Engineer: The target, a protein tyrosine phosphatase from unclassified Paracoccaceae, is: MGEAAAMRGIGQRLSDWKAQYNVVPVCPRTEARAQIYVNWFDHGFARQRWTNADVVAPGVIRSNHPTRARLEVLAAAGLNSVLSLRGAKPTAHYHLEVKACRELGLAFVPVGLSDRRAPRPEHFRMLIGAFHSIEKPFLMHCKAGADRAGLAAAIYLIEIEGRPFAEARGMLSARYGHLRRSKAGILDAVLDAYGHRLALGPISVLDWAETEYDPQAITGQFKARRRFRQREEAPGGVPAMH

The starting minibinder is: MKKYTKEELKKIQEELKEKAKELYPEAFKKGSVFYVIALMSADKEYREKSIILLRYWFNNKKFDLI

Where does it sit?

Analyst: The binder's third and fourth helices meet a target surface that includes helical Arg70, Glu72, Val73, Ala76 and Ala77, strand residues Asp54, Val55 and Ile61, and the loop from Arg49 to Ala53. All structures and outcomes here are computed, not measured.

Engineer: What do p.Tyr35Leu, p.Phe58Tyr and p.Phe63Arg do together?

Analyst: Tyr35 grazes target Thr51 and Ala53, Phe58 rests against target Ala77, Gly78, Leu79 and Pro137, and Phe63 covers target Val55. The modelled interface deteriorates sharply, leaving no reliable pose. Polar groups may suit those greasy patches poorly, but no mutation is isolated.

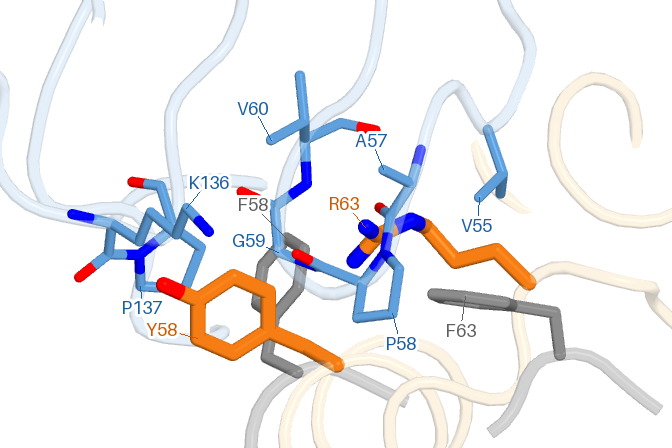
p.Phe58Tyr and p.Phe63Arg overlaid on the parent's pose near target Val55 and Pro137, with old side chains gray, new ones orange and target residues blue. Dashes in these pictures mark polar contacts in a single prediction; the discussion ignores those that don't recur across predictions.

Engineer: What about p.Arg47Gln with p.Leu54Ala, in the fourth helix?

Analyst: Arg47 forms a salt bridge with target Glu72 and touches Val73; Leu54 meets target Ala77. This design scores far below the parent and cannot be placed confidently. Losing the charge pair, the nonpolar bulk or both could explain it.

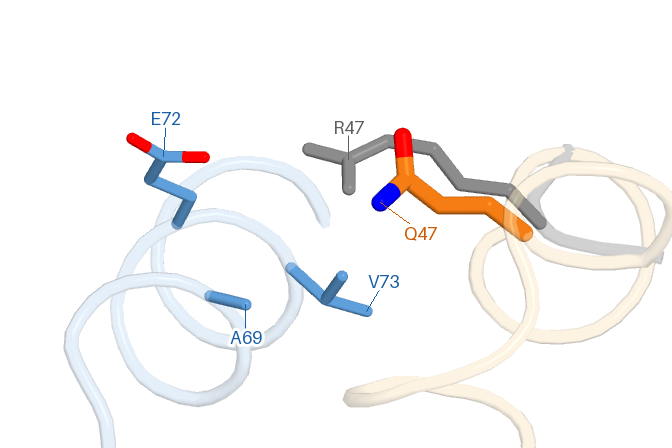
p.Arg47Gln beside target Ala69, Glu72 and Val73.

Engineer: And p.Arg55Ile alone?

Analyst: Arg55 hydrogen-bonds to the backbone of target Ala76 and lies against Ala77. The mutation is predicted to destabilize the complex greatly, and the pose becomes uncertain. Isoleucine's side chain cannot donate that bond, a likely cause.

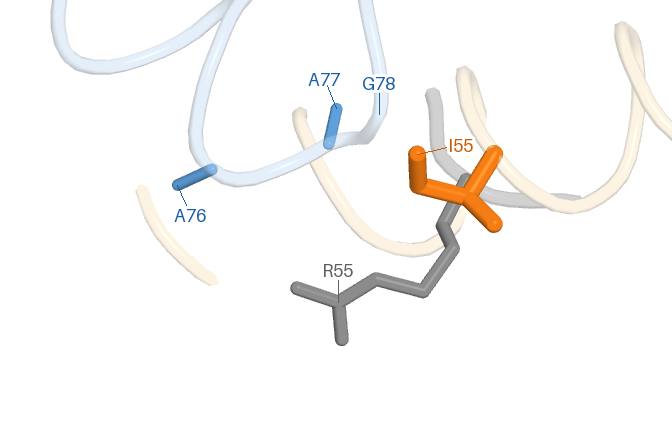
p.Arg55Ile overlaid on the parent's pose near target Ala76 and Ala77.

Engineer: How do p.Leu39Lys and p.Phe58Leu fare?

Analyst: Leu39, in the third helix, has no stable partner, while Phe58 occupies the patch around target Leu79. The modelled interface deteriorates, with no dependable pose. Leucine may underfill the ring's space, though the lysine could also contribute.

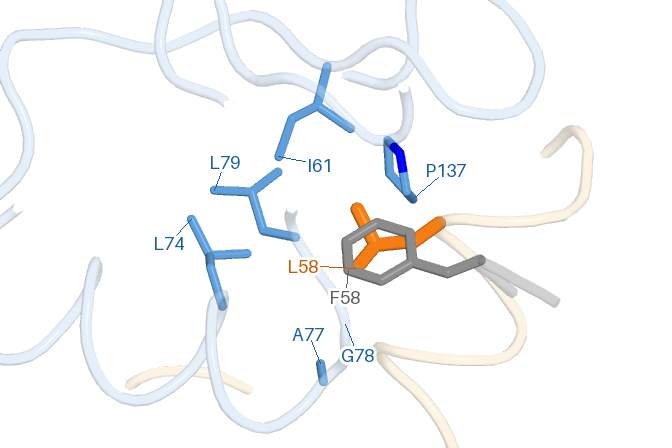
p.Phe58Leu among target Ala77, Leu79 and Pro137.

Engineer: What follows from p.Gly31Asp, p.Ala38Gln and p.Leu39Gln?

Analyst: Loop residue Gly31 and Leu39 lack steady contacts, and Ala38 only brushes target Arg70. The modelled interface improves, making this the parent. Gln38 gains a backbone hydrogen bond with target Arg70, Gln39 bonds to target Arg49's backbone, and Asp31 grazes target Arg175. The added polar contacts probably help, though the credit cannot be divided.

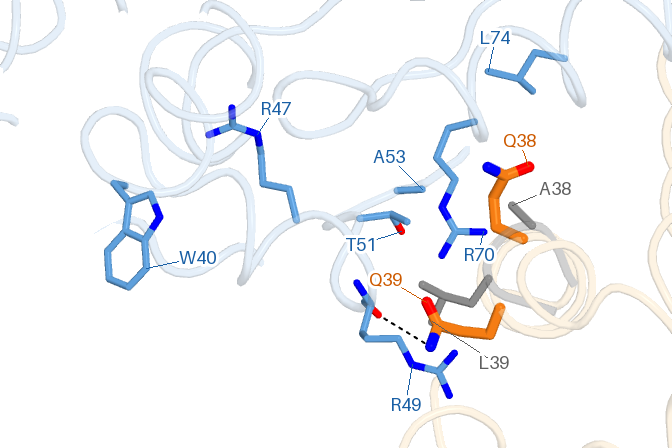
p.Ala38Gln and p.Leu39Gln near target Arg49 and Arg70.

Engineer: What happens with p.Ile51Met and p.Arg55Asn?

Analyst: Ile51 nestles against target Val73, Ala76 and Ala77, and Arg55 holds its bond to Ala76. The pair scores far below the parent, without a trustworthy pose. Asparagine may be too short for that bond; methionine's share is unknown.

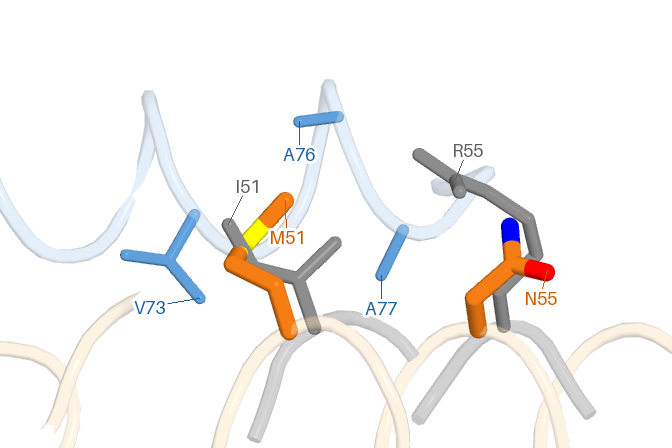
p.Ile51Met and p.Arg55Asn by target Val73, Ala76 and Ala77.

Engineer: And p.Tyr35Gly, in the third helix?

Analyst: Tyr35 leans on target Ala53. Removing its side chain is predicted to stabilize the complex, and the design becomes the parent. Gly35 hardly contacts the target, but binder Ser32 and Gln39 gain bonds to the backbones of target Ala53 and Trp50, respectively. Binder Gln38 loses its bond and Leu54 its packing. Less bulk plausibly lets the target loop settle closer.

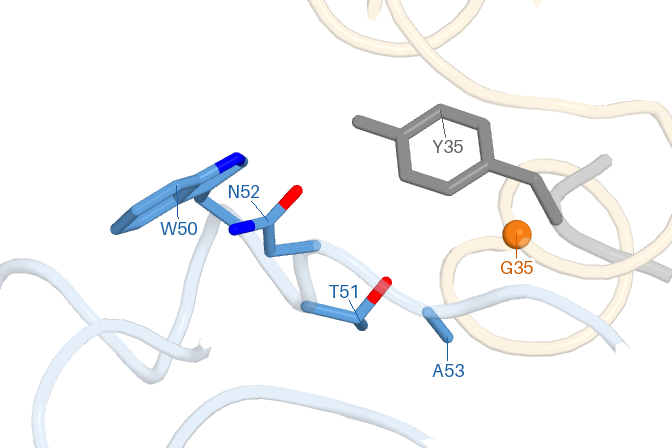
p.Tyr35Gly facing target Trp50 through Ala53.

Engineer: How about p.Ser41Gly with p.Ile51Lys?

Analyst: Ser41 touches target Val73, and Ile51 covers target Ala76 and Ala77. Here the modelled interface deteriorates severely. Gly41 only skims Val73, Lys51 keeps just Ala76, and binder Gln39 loses its bond to target Trp50. A charge on this nonpolar patch is a plausible cause, though not isolated.

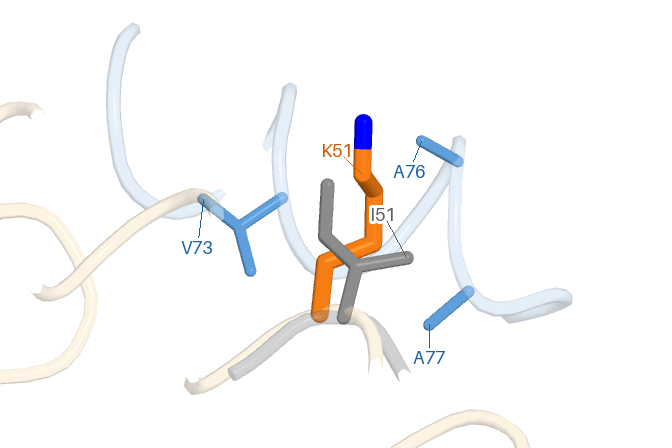
p.Ile51Lys against target Val73, Ala76 and Ala77.

Engineer: What do p.Gln39Asn, p.Ser41Asp and p.Lys61Asn bring?

Analyst: Gln39 contacts target Arg49 and Trp50, Ser41 meets target Val73, and Lys61 brushes target Pro58. The design scores about level with the parent, which stays. Asp41 pairs with target Arg70 and Asn61 settles against Pro58, but the shorter Asn39 loses its partners. Gains and losses may cancel.

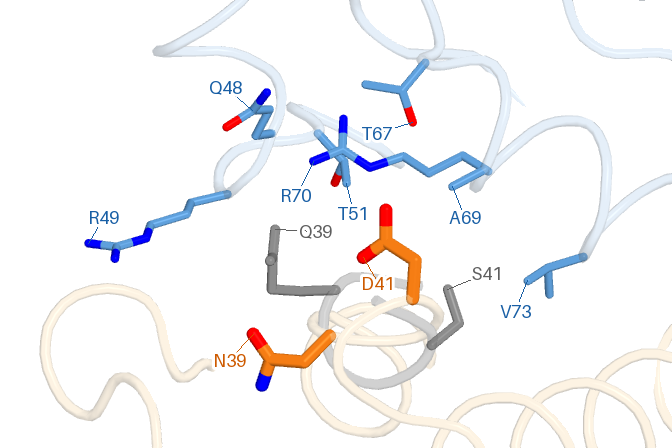
p.Gln39Asn and p.Ser41Asp near target Arg49, Arg70 and Val73.

Engineer: What does p.Asn59Glu do?

Analyst: Asn59, in the fourth helix, has no lasting target contact. The design scores above the parent and replaces it. Glu59 also has no partner, although binder Gln39 now touches target Thr51. The contacts do not really explain the gain.

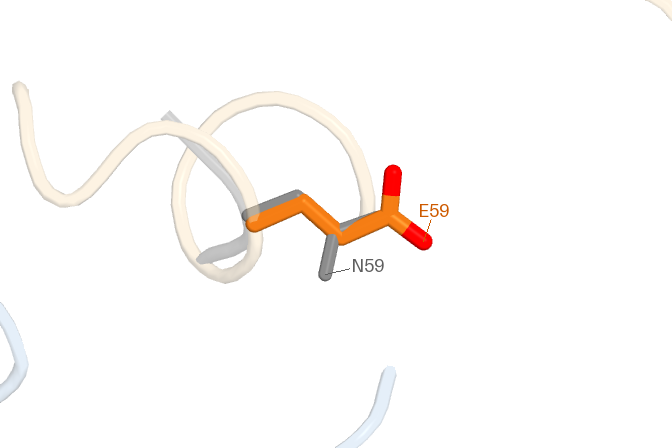
p.Asn59Glu, with no target residue close enough to draw.

Engineer: And p.Ala27Trp, p.Ser32Asn and p.Gln39Leu together?

Analyst: Ala27 skims target Arg49, Ser32 bonds to target Ala53 and Asp54, and Gln39 bonds to the backbones of target Gln48 and Trp50. These mutations are predicted to destabilize the complex. Trp27 lies against target Arg49 and Trp50, but Asn32 keeps only Ala53 and Leu39 makes neither bond. The lost hydrogen bonds may outweigh the new packing.

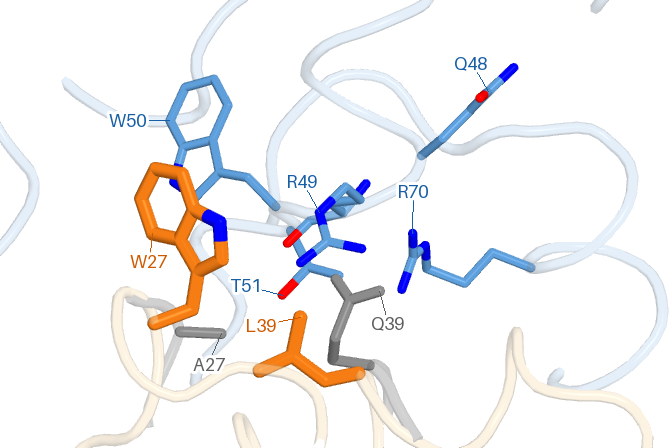
p.Gln39Leu and p.Ala27Trp around target Arg49 and Trp50.

Engineer: What about p.Ala42Glu, in the third helix?

Analyst: Ala42 makes no consistent target contact. The design scores below the parent. Glu42 does form a salt bridge with target Arg70, so the contacts leave the decline unexplained.

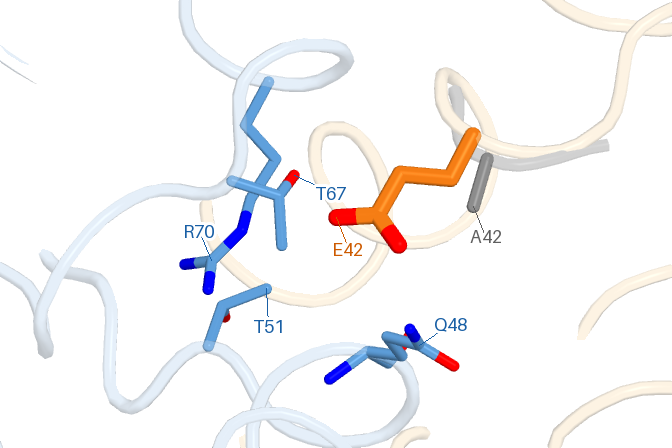
p.Ala42Glu near target Thr67 and Arg70.

Engineer: How does p.Phe34Leu fare?

Analyst: Phe34 spans target Ala53, Asp54, Val55 and Ile61. The modelled interface is essentially unchanged, so the parent stays. Leu34 retains all but Val55, suggesting that a smaller hydrophobic side chain covers enough of this patch.

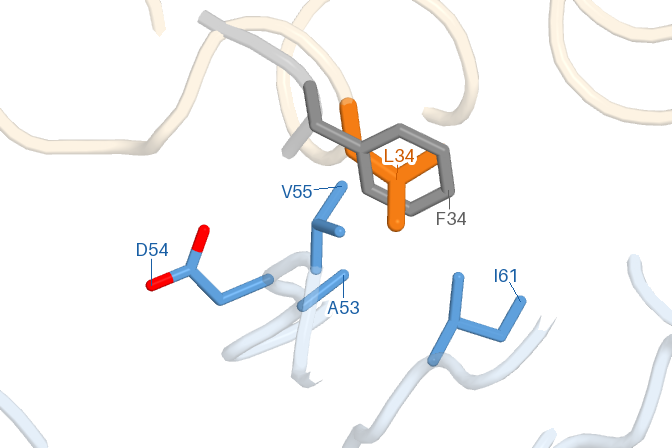
p.Phe34Leu against target Ala53, Asp54, Val55 and Ile61.

Engineer: And p.Lys30His, p.Phe34Trp and p.Leu54Gln?

Analyst: Lys30 has no steady partner, Phe34 fills that same patch, and Leu54 touches target Ala77. A large destabilization of the complex is predicted. Trp34 keeps only target Val55, while His30 and Gln54 make glancing contacts. Tryptophan may be too bulky, or glutamine too polar.

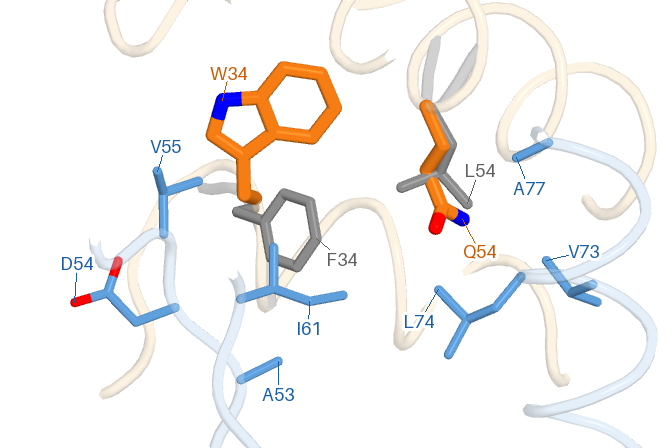
p.Phe34Trp and p.Leu54Gln near target Val55, Ile61 and Ala77.

Engineer: What comes of p.Asp31Glu, p.Ser32Asp and p.Arg55Tyr?

Analyst: Asp31 bonds to target Trp50, Ser32 to target Ala53 and Asp54, and Arg55 to target Ala76. The design scores far below the parent, and its placement is unreliable. Losing the arginine might suffice, as it did earlier, and Asp32 could also repel target Asp54.

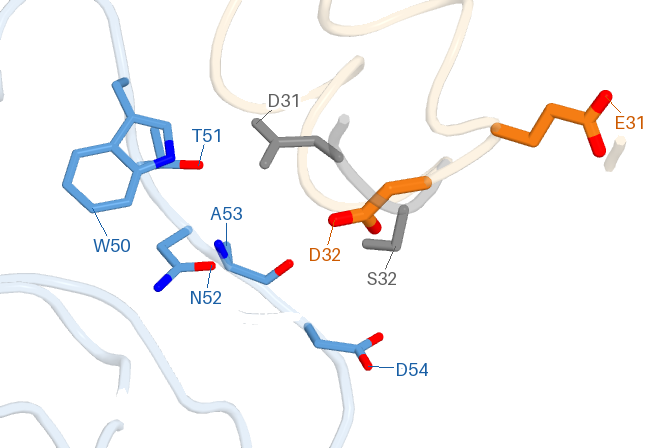
p.Ser32Asp and p.Asp31Glu along target Trp50 through Asp54.

Engineer: What about p.Ser32Glu by itself?

Analyst: Ser32 tucks against target Asp54, bonding to it and to Ala53's backbone. With glutamate, the modelled interface deteriorates. Glu32 trades those contacts for a salt bridge with target Arg175, and binder Gln39 loses its bond to target Gln48. A small, neutral side chain seems to fit better.

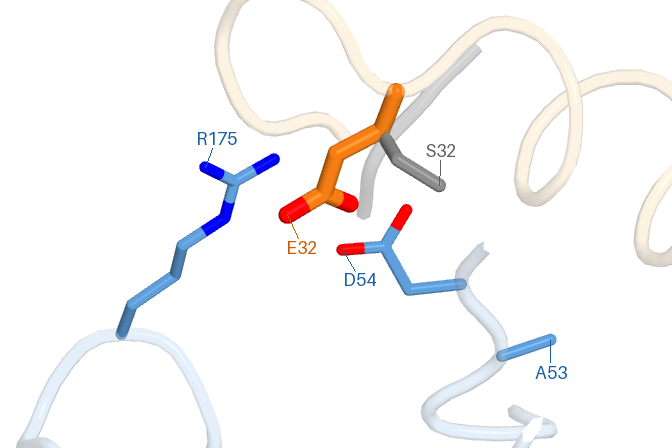
p.Ser32Glu near target Ala53, Asp54 and Arg175.

Engineer: And p.Ser41Gly combined with p.Ala42Glu?

Analyst: Ser41 rests on target Val73, while Ala42 lacks a stable partner. Together the mutations are predicted to stabilize the complex, and both are kept. Gly41 only grazes Val73, but Glu42 pairs with target Arg70, bonds to Thr67 and touches Ala69. Binder Ser32 lets go of target Asp54. Since Glu42 alone scores below the same parent, glycine may give it room to seat properly.

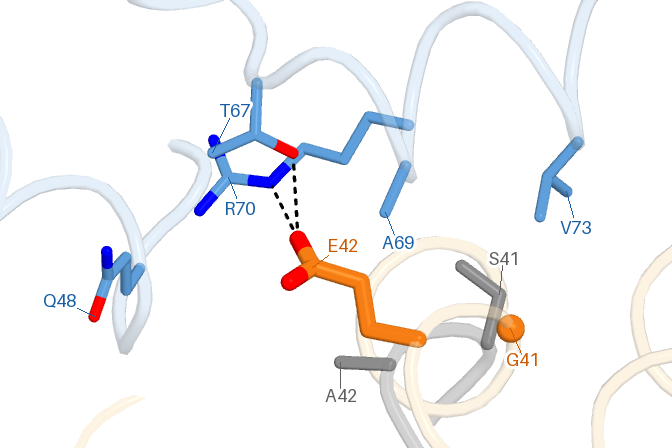
p.Ala42Glu and p.Ser41Gly by target Thr67, Ala69, Arg70 and Val73.

Engineer: Which design is best overall?

Analyst: That one, which scores far above the start and has a confidently predicted interface. It carries p.Gly31Asp, p.Tyr35Gly, p.Ala38Gln, p.Leu39Gln, p.Ser41Gly, p.Ala42Glu and p.Asn59Glu.

Its sequence is: MKKYTKEELKKIQEELKEKAKELYPEAFKKDSVFGVIQQMGEDKEYREKSIILLRYWFENKKFDLI

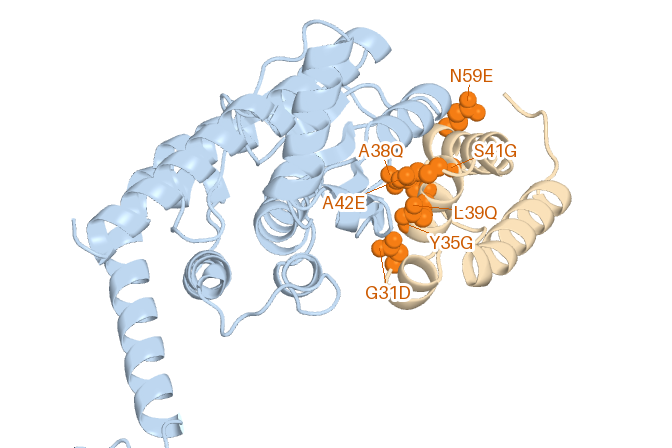
The whole final complex, target pale blue and binder pale orange, with side chains that differ from the start as orange spheres.

Engineer: So what does this target want from a binder?

Analyst: The predictions favor nonpolar packing bordered by well-placed polar contacts. Binder Ile51 and Phe58 cover the patch around target Ala77, Phe63 covers target Val55, and binder position 34 accepts phenylalanine or leucine. Binder Arg55 bonds to target Ala76's backbone, and every design replacing it scores far lower. Binder Arg47 pairs with target Glu72, and Glu42, favored alongside Gly41, pairs with target Arg70.

Along the target loop, the predictions favor hydrogen bonding from binder Asp31, Ser32 and Gln39, with glycine leaving room at 35. Binder Glu59 is favored for unclear reasons. They disfavor glutamate at 32 and, on evidence from combined mutations only, tryptophan at 34 and polar groups at 51, 54, 58 or 63. A new salt bridge alone does not ensure a better predicted interface.